The target is a DUF2314 domain-containing protein from Bosea.

Target sequence: MNRAIEQARKTLPDFVALYRAGTGERHAVKVAIPYDRGREHIWMNLTAVEGDVFIGRIANAPVHLDNLNRGDSYRTGSAMVSDWNYMSGGQMHGSYTTRVAIKKLSPTQVRELGLKLAPLP

Starting minibinder sequence: MRRERERERERERLDERVEFVKTFDNVLDVIAENYDEEEDDDDNARIYRLFFNSFDKKWVRVFLLILQEEREILKRERRRR

All the structures and binding effects described here come from computation, not from measurement.

Round 1 makes E33→W + R46→S + W59→M + E70→D in the binder. E33 only grazes the target, but R46 hydrogen-bonds to target H64 and the V63 backbone, W59 rests on target E112 and L113, and E70 forms a salt bridge with target K104. When binding is evaluated, the set is predicted to hurt it. No reliable pose emerges, so the loss cannot be traced to any one contact. The starting design remains the running best.

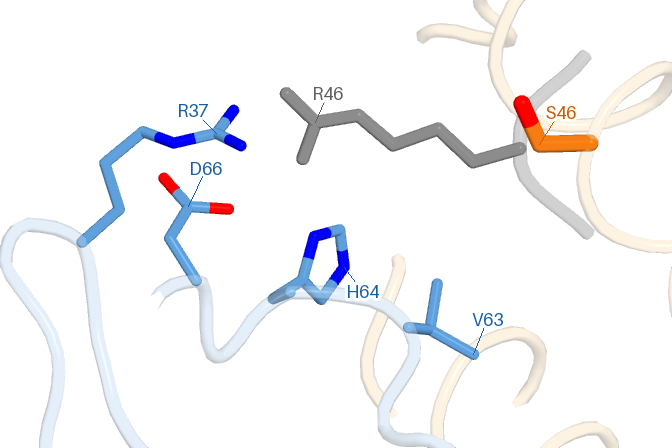
R46→S beside target R37, V63, H64 and D66, with the old side chain gray, the new one orange and target residues blue. In every panel, a dashed line is a polar contact in that particular model; the discussion ignores those that don't recur across predictions.

Round 2 tries N34→L + W59→Y. Binder N34 brushes target Y35 and H64, while W59 lies against target E112 and L113. The predicted outcome is essentially no change in affinity, and the pair is not kept. Neither new side chain holds a steady contact, though binder I66 picks up target Q109. The tryptophan's packing therefore looks dispensable, or at least open to compensation.

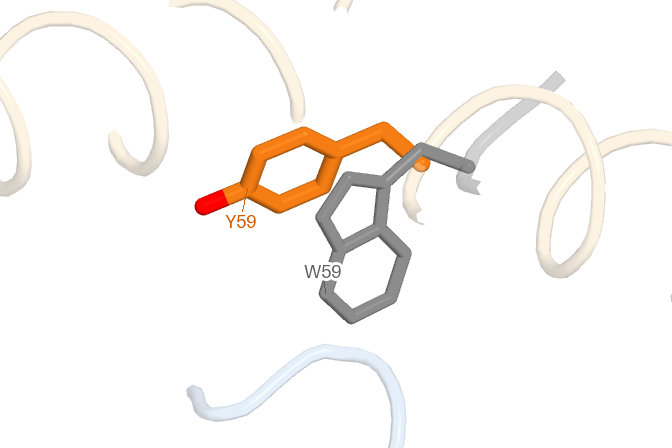
W59→Y, with the old binder laid onto the new pose and no target residue close enough to draw.

Round 3 brings R17→Y + E19→Q + N26→S + I66→R. Binder R17 holds target L113 through packing and a backbone hydrogen bond, E19 pairs with target R70, N26 hydrogen-bonds to target E40, N60 and the H41 backbone, and I66 touches target L105. Should the binder carry these mutations, its affinity is expected to fall, so they are dropped. The complex cannot be modelled with confidence, and any of the four could be responsible.

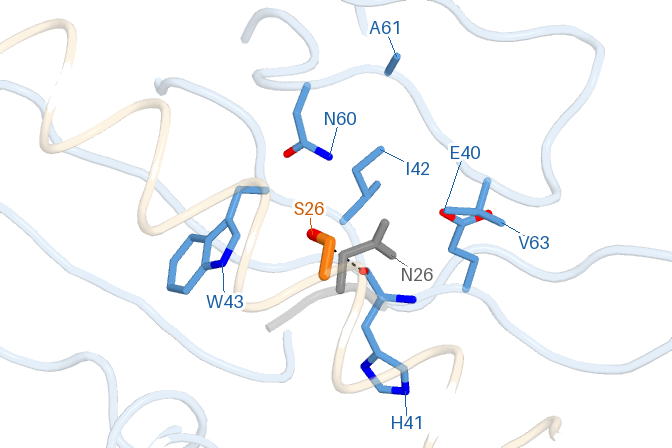
N26→S among target E40, H41, W43 and N60.

Round 4 is L14→E + D25→E + L28→H + E70→D. The two binder leucines lean on target R26 and A101 respectively. D25 pairs with target K30 and hydrogen-bonds to target W43 and T98, and E70 pairs with target K104. Predicted binding after these changes is reduced, and the running best stands. There is no dependable pose to inspect, though a polar histidine may be a poor partner for the methyl group of target A101.

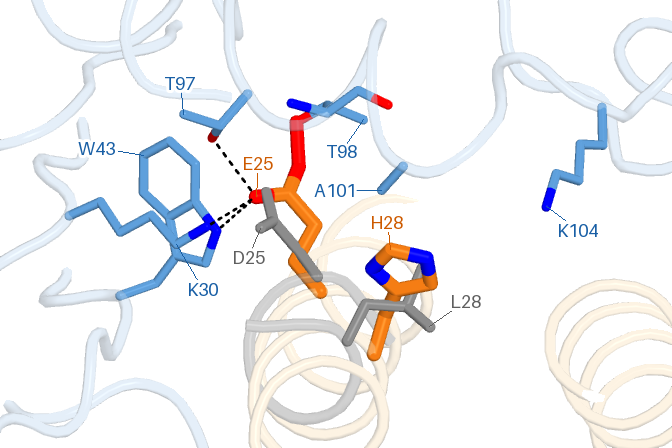
D25→E + L28→H near target K30, W43, T98 and A101.

Round 5 makes V18→I + E19→Y + D25→E + V62→A. Binder V18 touches target M87, E19 pairs with target R70, D25 sits among target K30, W43 and T98, and V62 meets target Q109. On evaluation, this combination is predicted to help binding, and it becomes the running best.

I18 now reaches target M92 as well as M87, and Y19 trades the salt bridge for packing against target N60 and R70. The longer E25 keeps the aspartate's partners and adds hydrogen bonds to target T97 and the T98 backbone. A62 nearly lets go of target Q109, which binder W59 now touches, and binder K58 pairs with target E112, while binder K22 and N26 each give up a hydrogen bond. Extra buried surface at 18 and 19 is a plausible source of the gain, but no mutation is isolated.

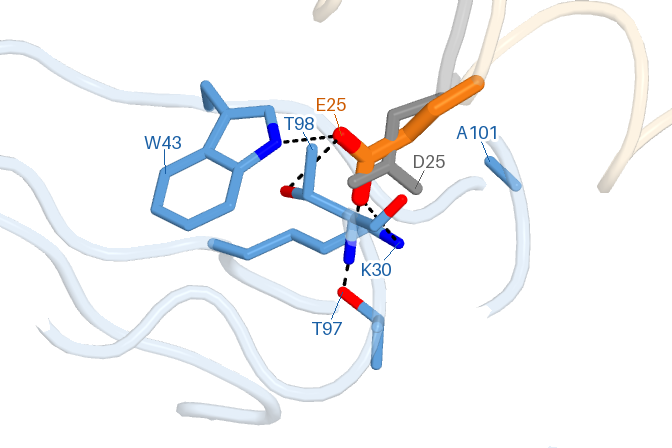
D25→E with target K30, W43, T97 and T98.

Round 6 tests V21→F + D29→W. Binder V21 nestles against target L113 and L115, and D29 forms a salt bridge with target K30. The predicted outcome is a loss of affinity, so neither is retained. F21 extends to target M92 and T98, and W29 spreads over target M1, I5, H41 and T97. However, position 29 loses its salt bridge, binder F24 leaves target L105, and binder K58 leaves target E112. The rings may be adding contact at the expense of the surrounding fit.

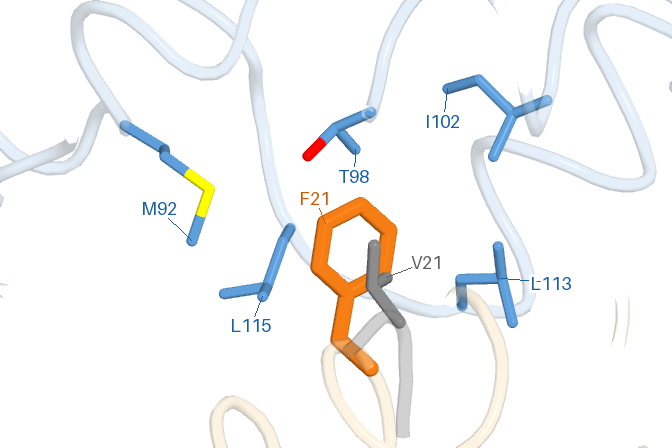
V21→F among target M92, T98, L113 and L115.

Round 7 combines D29→R + D43→F. In the running best, D29 pairs with target K30, while D43 pairs with target R37 and touches target H64. With both mutations, affinity is expected to hold about steady, and the running best is unchanged. R29 hydrogen-bonds to target H41 but brings a positive charge near target K30, and F43 covers target V63 and H64. The new contacts may roughly repay the lost salt bridges.

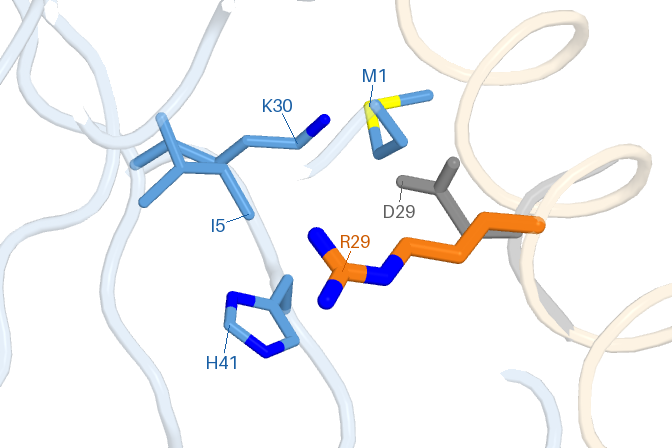
D29→R near target M1, I5, K30 and H41.

Round 8 is R17→Y + L28→V. Binder R17 lies along target L113 and G114, hydrogen-bonding to the L113 backbone, and L28 touches target A101. Modelled binding after this pair is sharply reduced, and it is discarded without yielding a trustworthy pose. Arginine suits the exposed carbonyls at the end of a helix, where target L113 sits, and tyrosine probably cannot imitate it. The shorter valine may add to the cost.

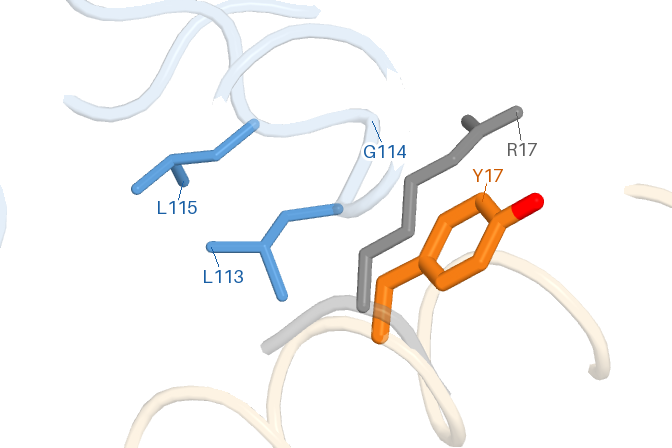
R17→Y beside target L113, G114 and L115.

Round 9 tries I18→V + N34→A. Binder I18 contacts target M87 and M92, and N34 now hydrogen-bonds to target H64. The pair is predicted neither to help nor to hurt binding, and is not carried forward. V18 keeps only target M92, A34 has no stable partner, and binder E70 gains packing against target K104. Apparently neither the isoleucine's extra methyl nor the asparagine's hydrogen bond is essential, which argues against crediting I18 alone for round 5.

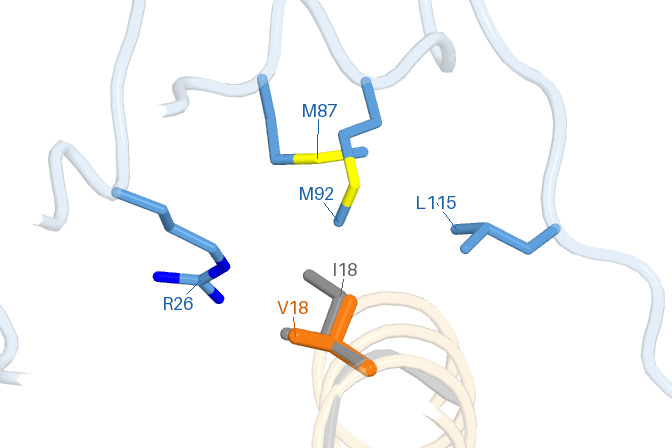
I18→V with target R26, M87, M92 and L115.

Round 10 makes R17→Y + I66→Q. Binder R17 engages target L113 and G114, and I66, on the third helix, lies against target K104. The predicted outcome is a loss of affinity, with no well-defined complex, and the running best stays. R17→Y has now fared badly with three different sets of companions, which casts suspicion on it, although it has not appeared alone.

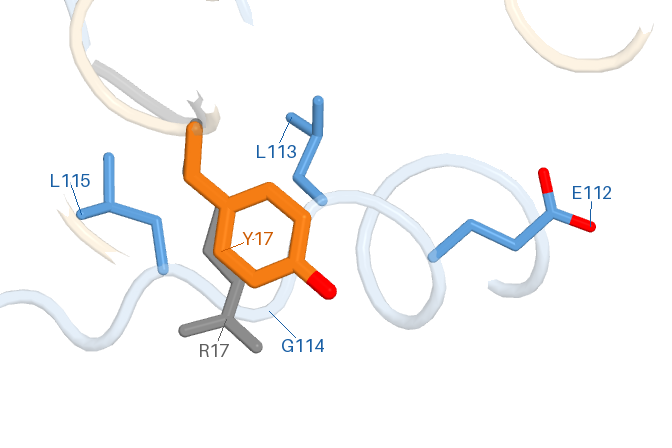
R17→Y with target E112, L113, G114 and L115.

Round 11 brings R11→Y + E25→Q + E33→D + I66→S. Binder R11 sits near the like charge of target R26, E25 pairs with target K30, E33 skims target R39 and H41, and I66 touches target K104. Should the binder carry all four, its affinity is predicted to fall, so they are set aside. Y11, D33 and S66 make only glancing contact. Q25 still hydrogen-bonds to target W43, T97 and T98 but cannot form the salt bridge, suggesting that the charge matters, though lost packing at 66 could also contribute.

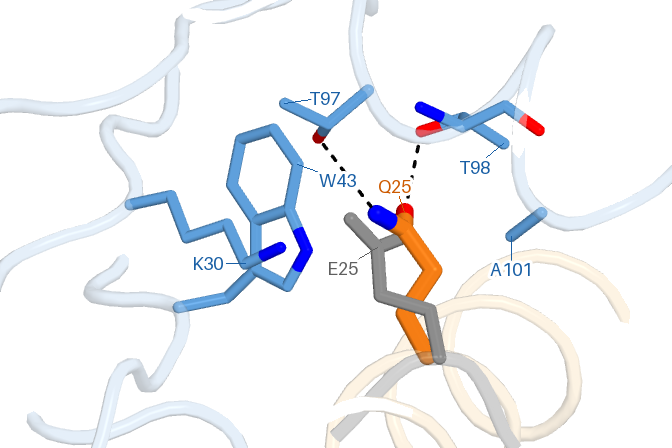
E25→Q among target K30, W43, T97 and T98.

Round 12 tests F24→K + D43→E. Binder F24 spans target A101, K104 and L105, and D43 contacts target R37 and H64. Computed binding after these mutations is greatly reduced, and both are dropped. Without a credible pose the reason is tentative, but lysine replaces an aromatic ring on a largely hydrophobic patch and would put a positive charge beside target K104. Lengthening the acid at 43 seems the milder change.

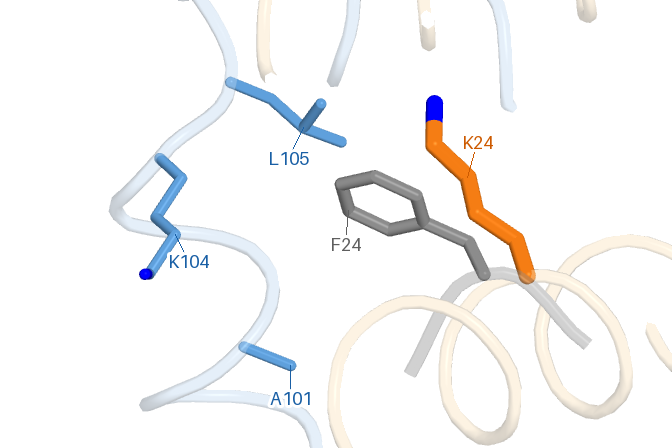
F24→K beside target A101, K104 and L105.

Round 13 is T23→P + I47→V. Binder T23 scarcely reaches target N60, and I47, on the second helix, presses against target V63. Evaluated together, they are predicted to hurt binding badly, and the running best is retained. The binder finds no convincing placement. Proline lacks the amide hydrogen that a helix needs, so it likely distorts the first helix in the middle of its binding stretch. Trimming I47 may cost some packing too.

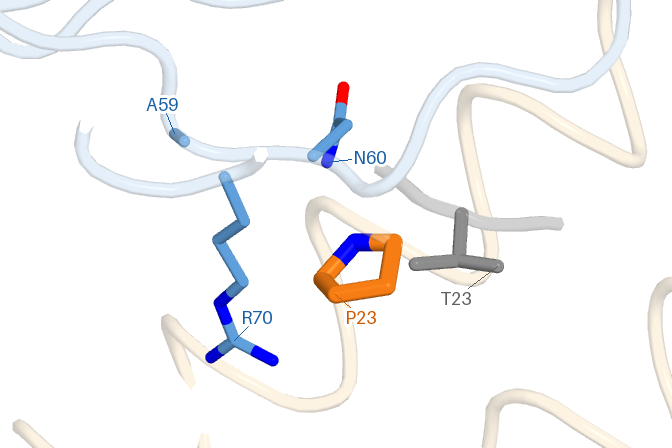
T23→P near target A59, N60 and R70.

Round 14 combines R17→H + W59→L. Binder R17 hydrogen-bonds to the target L113 backbone, and W59 rests on target Q109 and E112. The predicted outcome is lower affinity, and the pair is left behind. H17 only brushes target L113 and G114, while L59 settles on that same leucine. Elsewhere, hydrogen bonds to target T97 and H64 disappear. Since round 2 tolerates losing the tryptophan, the shorter reach of histidine is the likelier cause.

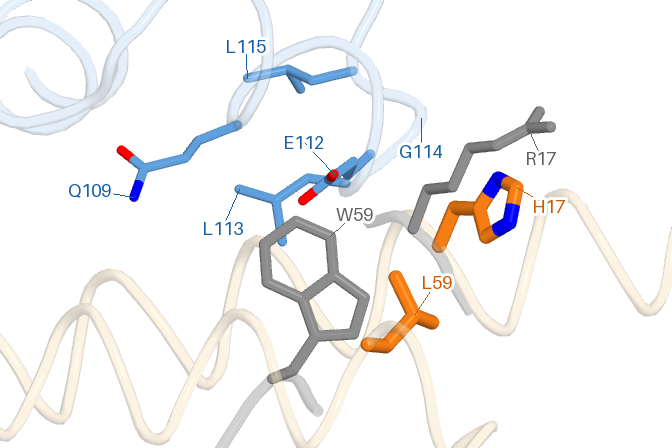
R17→H + W59→L with target Q109, E112, L113 and G114.

Round 15 makes I18→L + E25→D. Binder I18 sits against target M87 and M92, and E25 engages target K30, W43, T97 and T98. With these two mutations, affinity is expected to rise, and the design becomes the running best. L18 contacts target R26 and M87, while D25 keeps the salt bridge and hydrogen bonds to target W43 and T98. Binder R17 adds a hydrogen bond to the target G114 backbone and packing against target L115, and binder K22 regains target N45. Both acids have now appeared in improved designs, so the benefit may lie in how the helix seats as a whole.

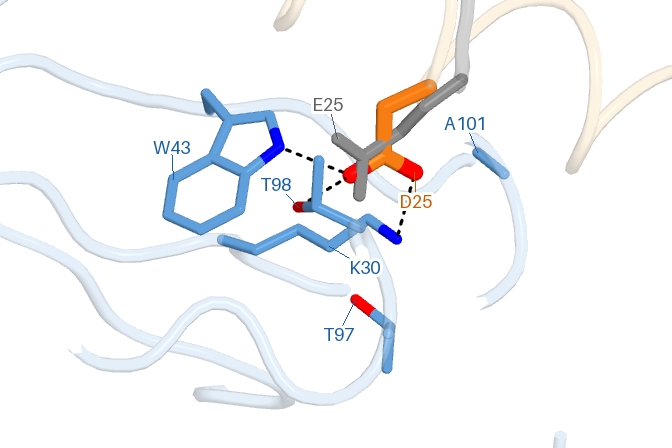
E25→D among target K30, W43, T97 and T98.

Round 16 tries Y19→W + V21→A + V30→W + E70→D. Binder Y19 lies on target N60 and R70, V21 lightly touches the patch around target L115, V30 fits against target E40, V63 and H64, and E70 pairs with target K104. Predicted binding after this set is far weaker, and it is rejected. No reliable structure is available to explain why. Crowding by tryptophan at 30 is one candidate, and E70→D also features in the losses of rounds 1 and 4.

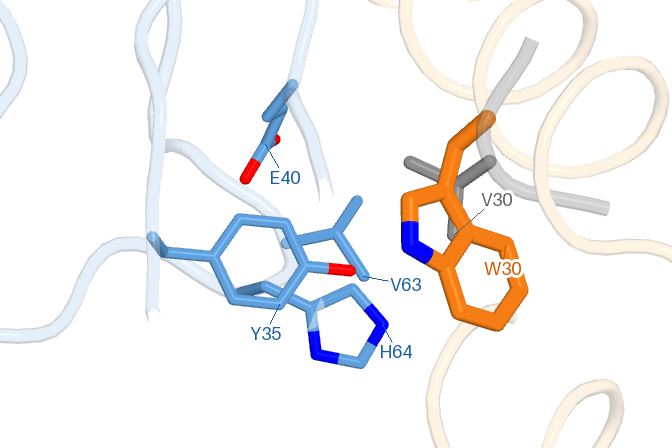
V30→W beside target Y35, E40, V63 and H64.

Round 17 is N26→S + D43→V. Binder N26 hydrogen-bonds to target E40, N60 and the H41 backbone, while D43 now only grazes target H64. When binding is evaluated, the pair is predicted to help, and both mutations are kept. S26 preserves the bonds to target H41 and N60, and V43 packs against target H64. Binder K22 gains contact with target N60 and binder D25 with target A101, although binder E39 loses target R37. The smaller serine may let the helix settle closer, while valine offers the histidine a nonpolar surface. N26→S is also part of the loss in round 3, a reminder that a group's outcome need not apply to each member.

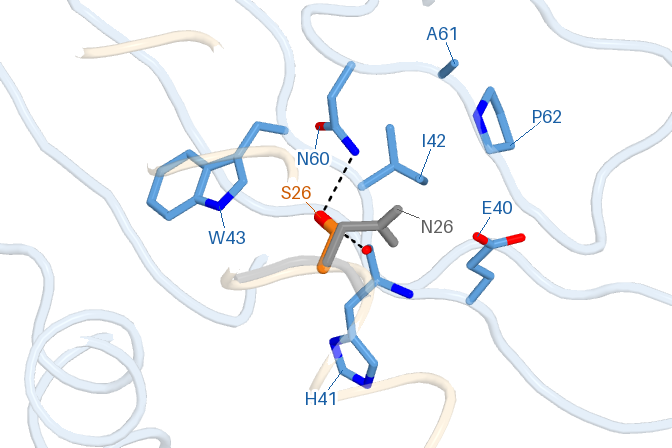
N26→S with target E40, H41, W43 and N60.

That design is the overall best, and it is predicted to bind far better than the start. It carries V18→L + E19→Y + N26→S + D43→V + V62→A, with position 25 back at aspartate.

Final sequence: MRRERERERERERLDERLYFVKTFDSVLDVIAENYDEEEDDDVNARIYRLFFNSFDKKWVRAFLLILQEEREILKRERRRR

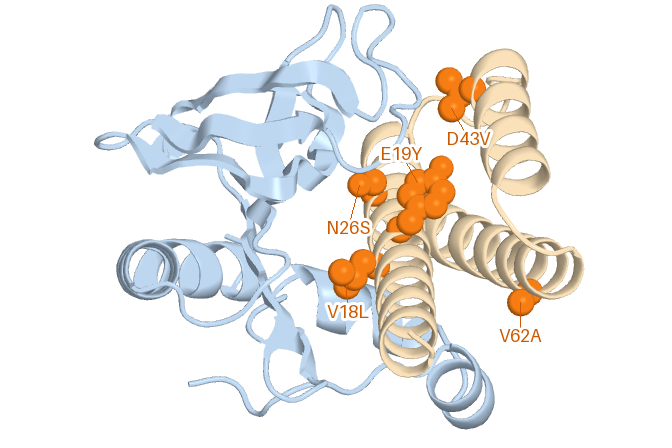
The whole final complex, with the target pale blue, the binder pale orange and the side chains that differ from the start as orange spheres.

The predictions favor a binder whose first helix carries most of the interface. They favor arginine at 17 for the backbone of target L113 and G114, and an acid of either length at 25 for target K30, W43 and T98. Nonpolar contacts surround these: leucine at 18 on target M87, tyrosine at 19 across target N60 and R70, phenylalanine at 24 and leucine at 28 around target A101, and compact valines at 21 and 30 against target L115 and V63 respectively. A small hydrogen-bonding residue suffices at 26. On the second helix, hydrophobic residues at 43 and 47 suit target H64 and V63. On the third, I66 and E70 meet target K104. Positions 34, 59 and 62 appear more forgiving.

The predictions disfavor proline within the first helix, tyrosine or histidine at 17, lysine at 24, a neutral amide at 25, bulky aromatics at 21, 29 or 30, and a shortened acid at 70. Each of these preferences is inferred from mutations made in combination, and the case for keeping R17 is among the best supported.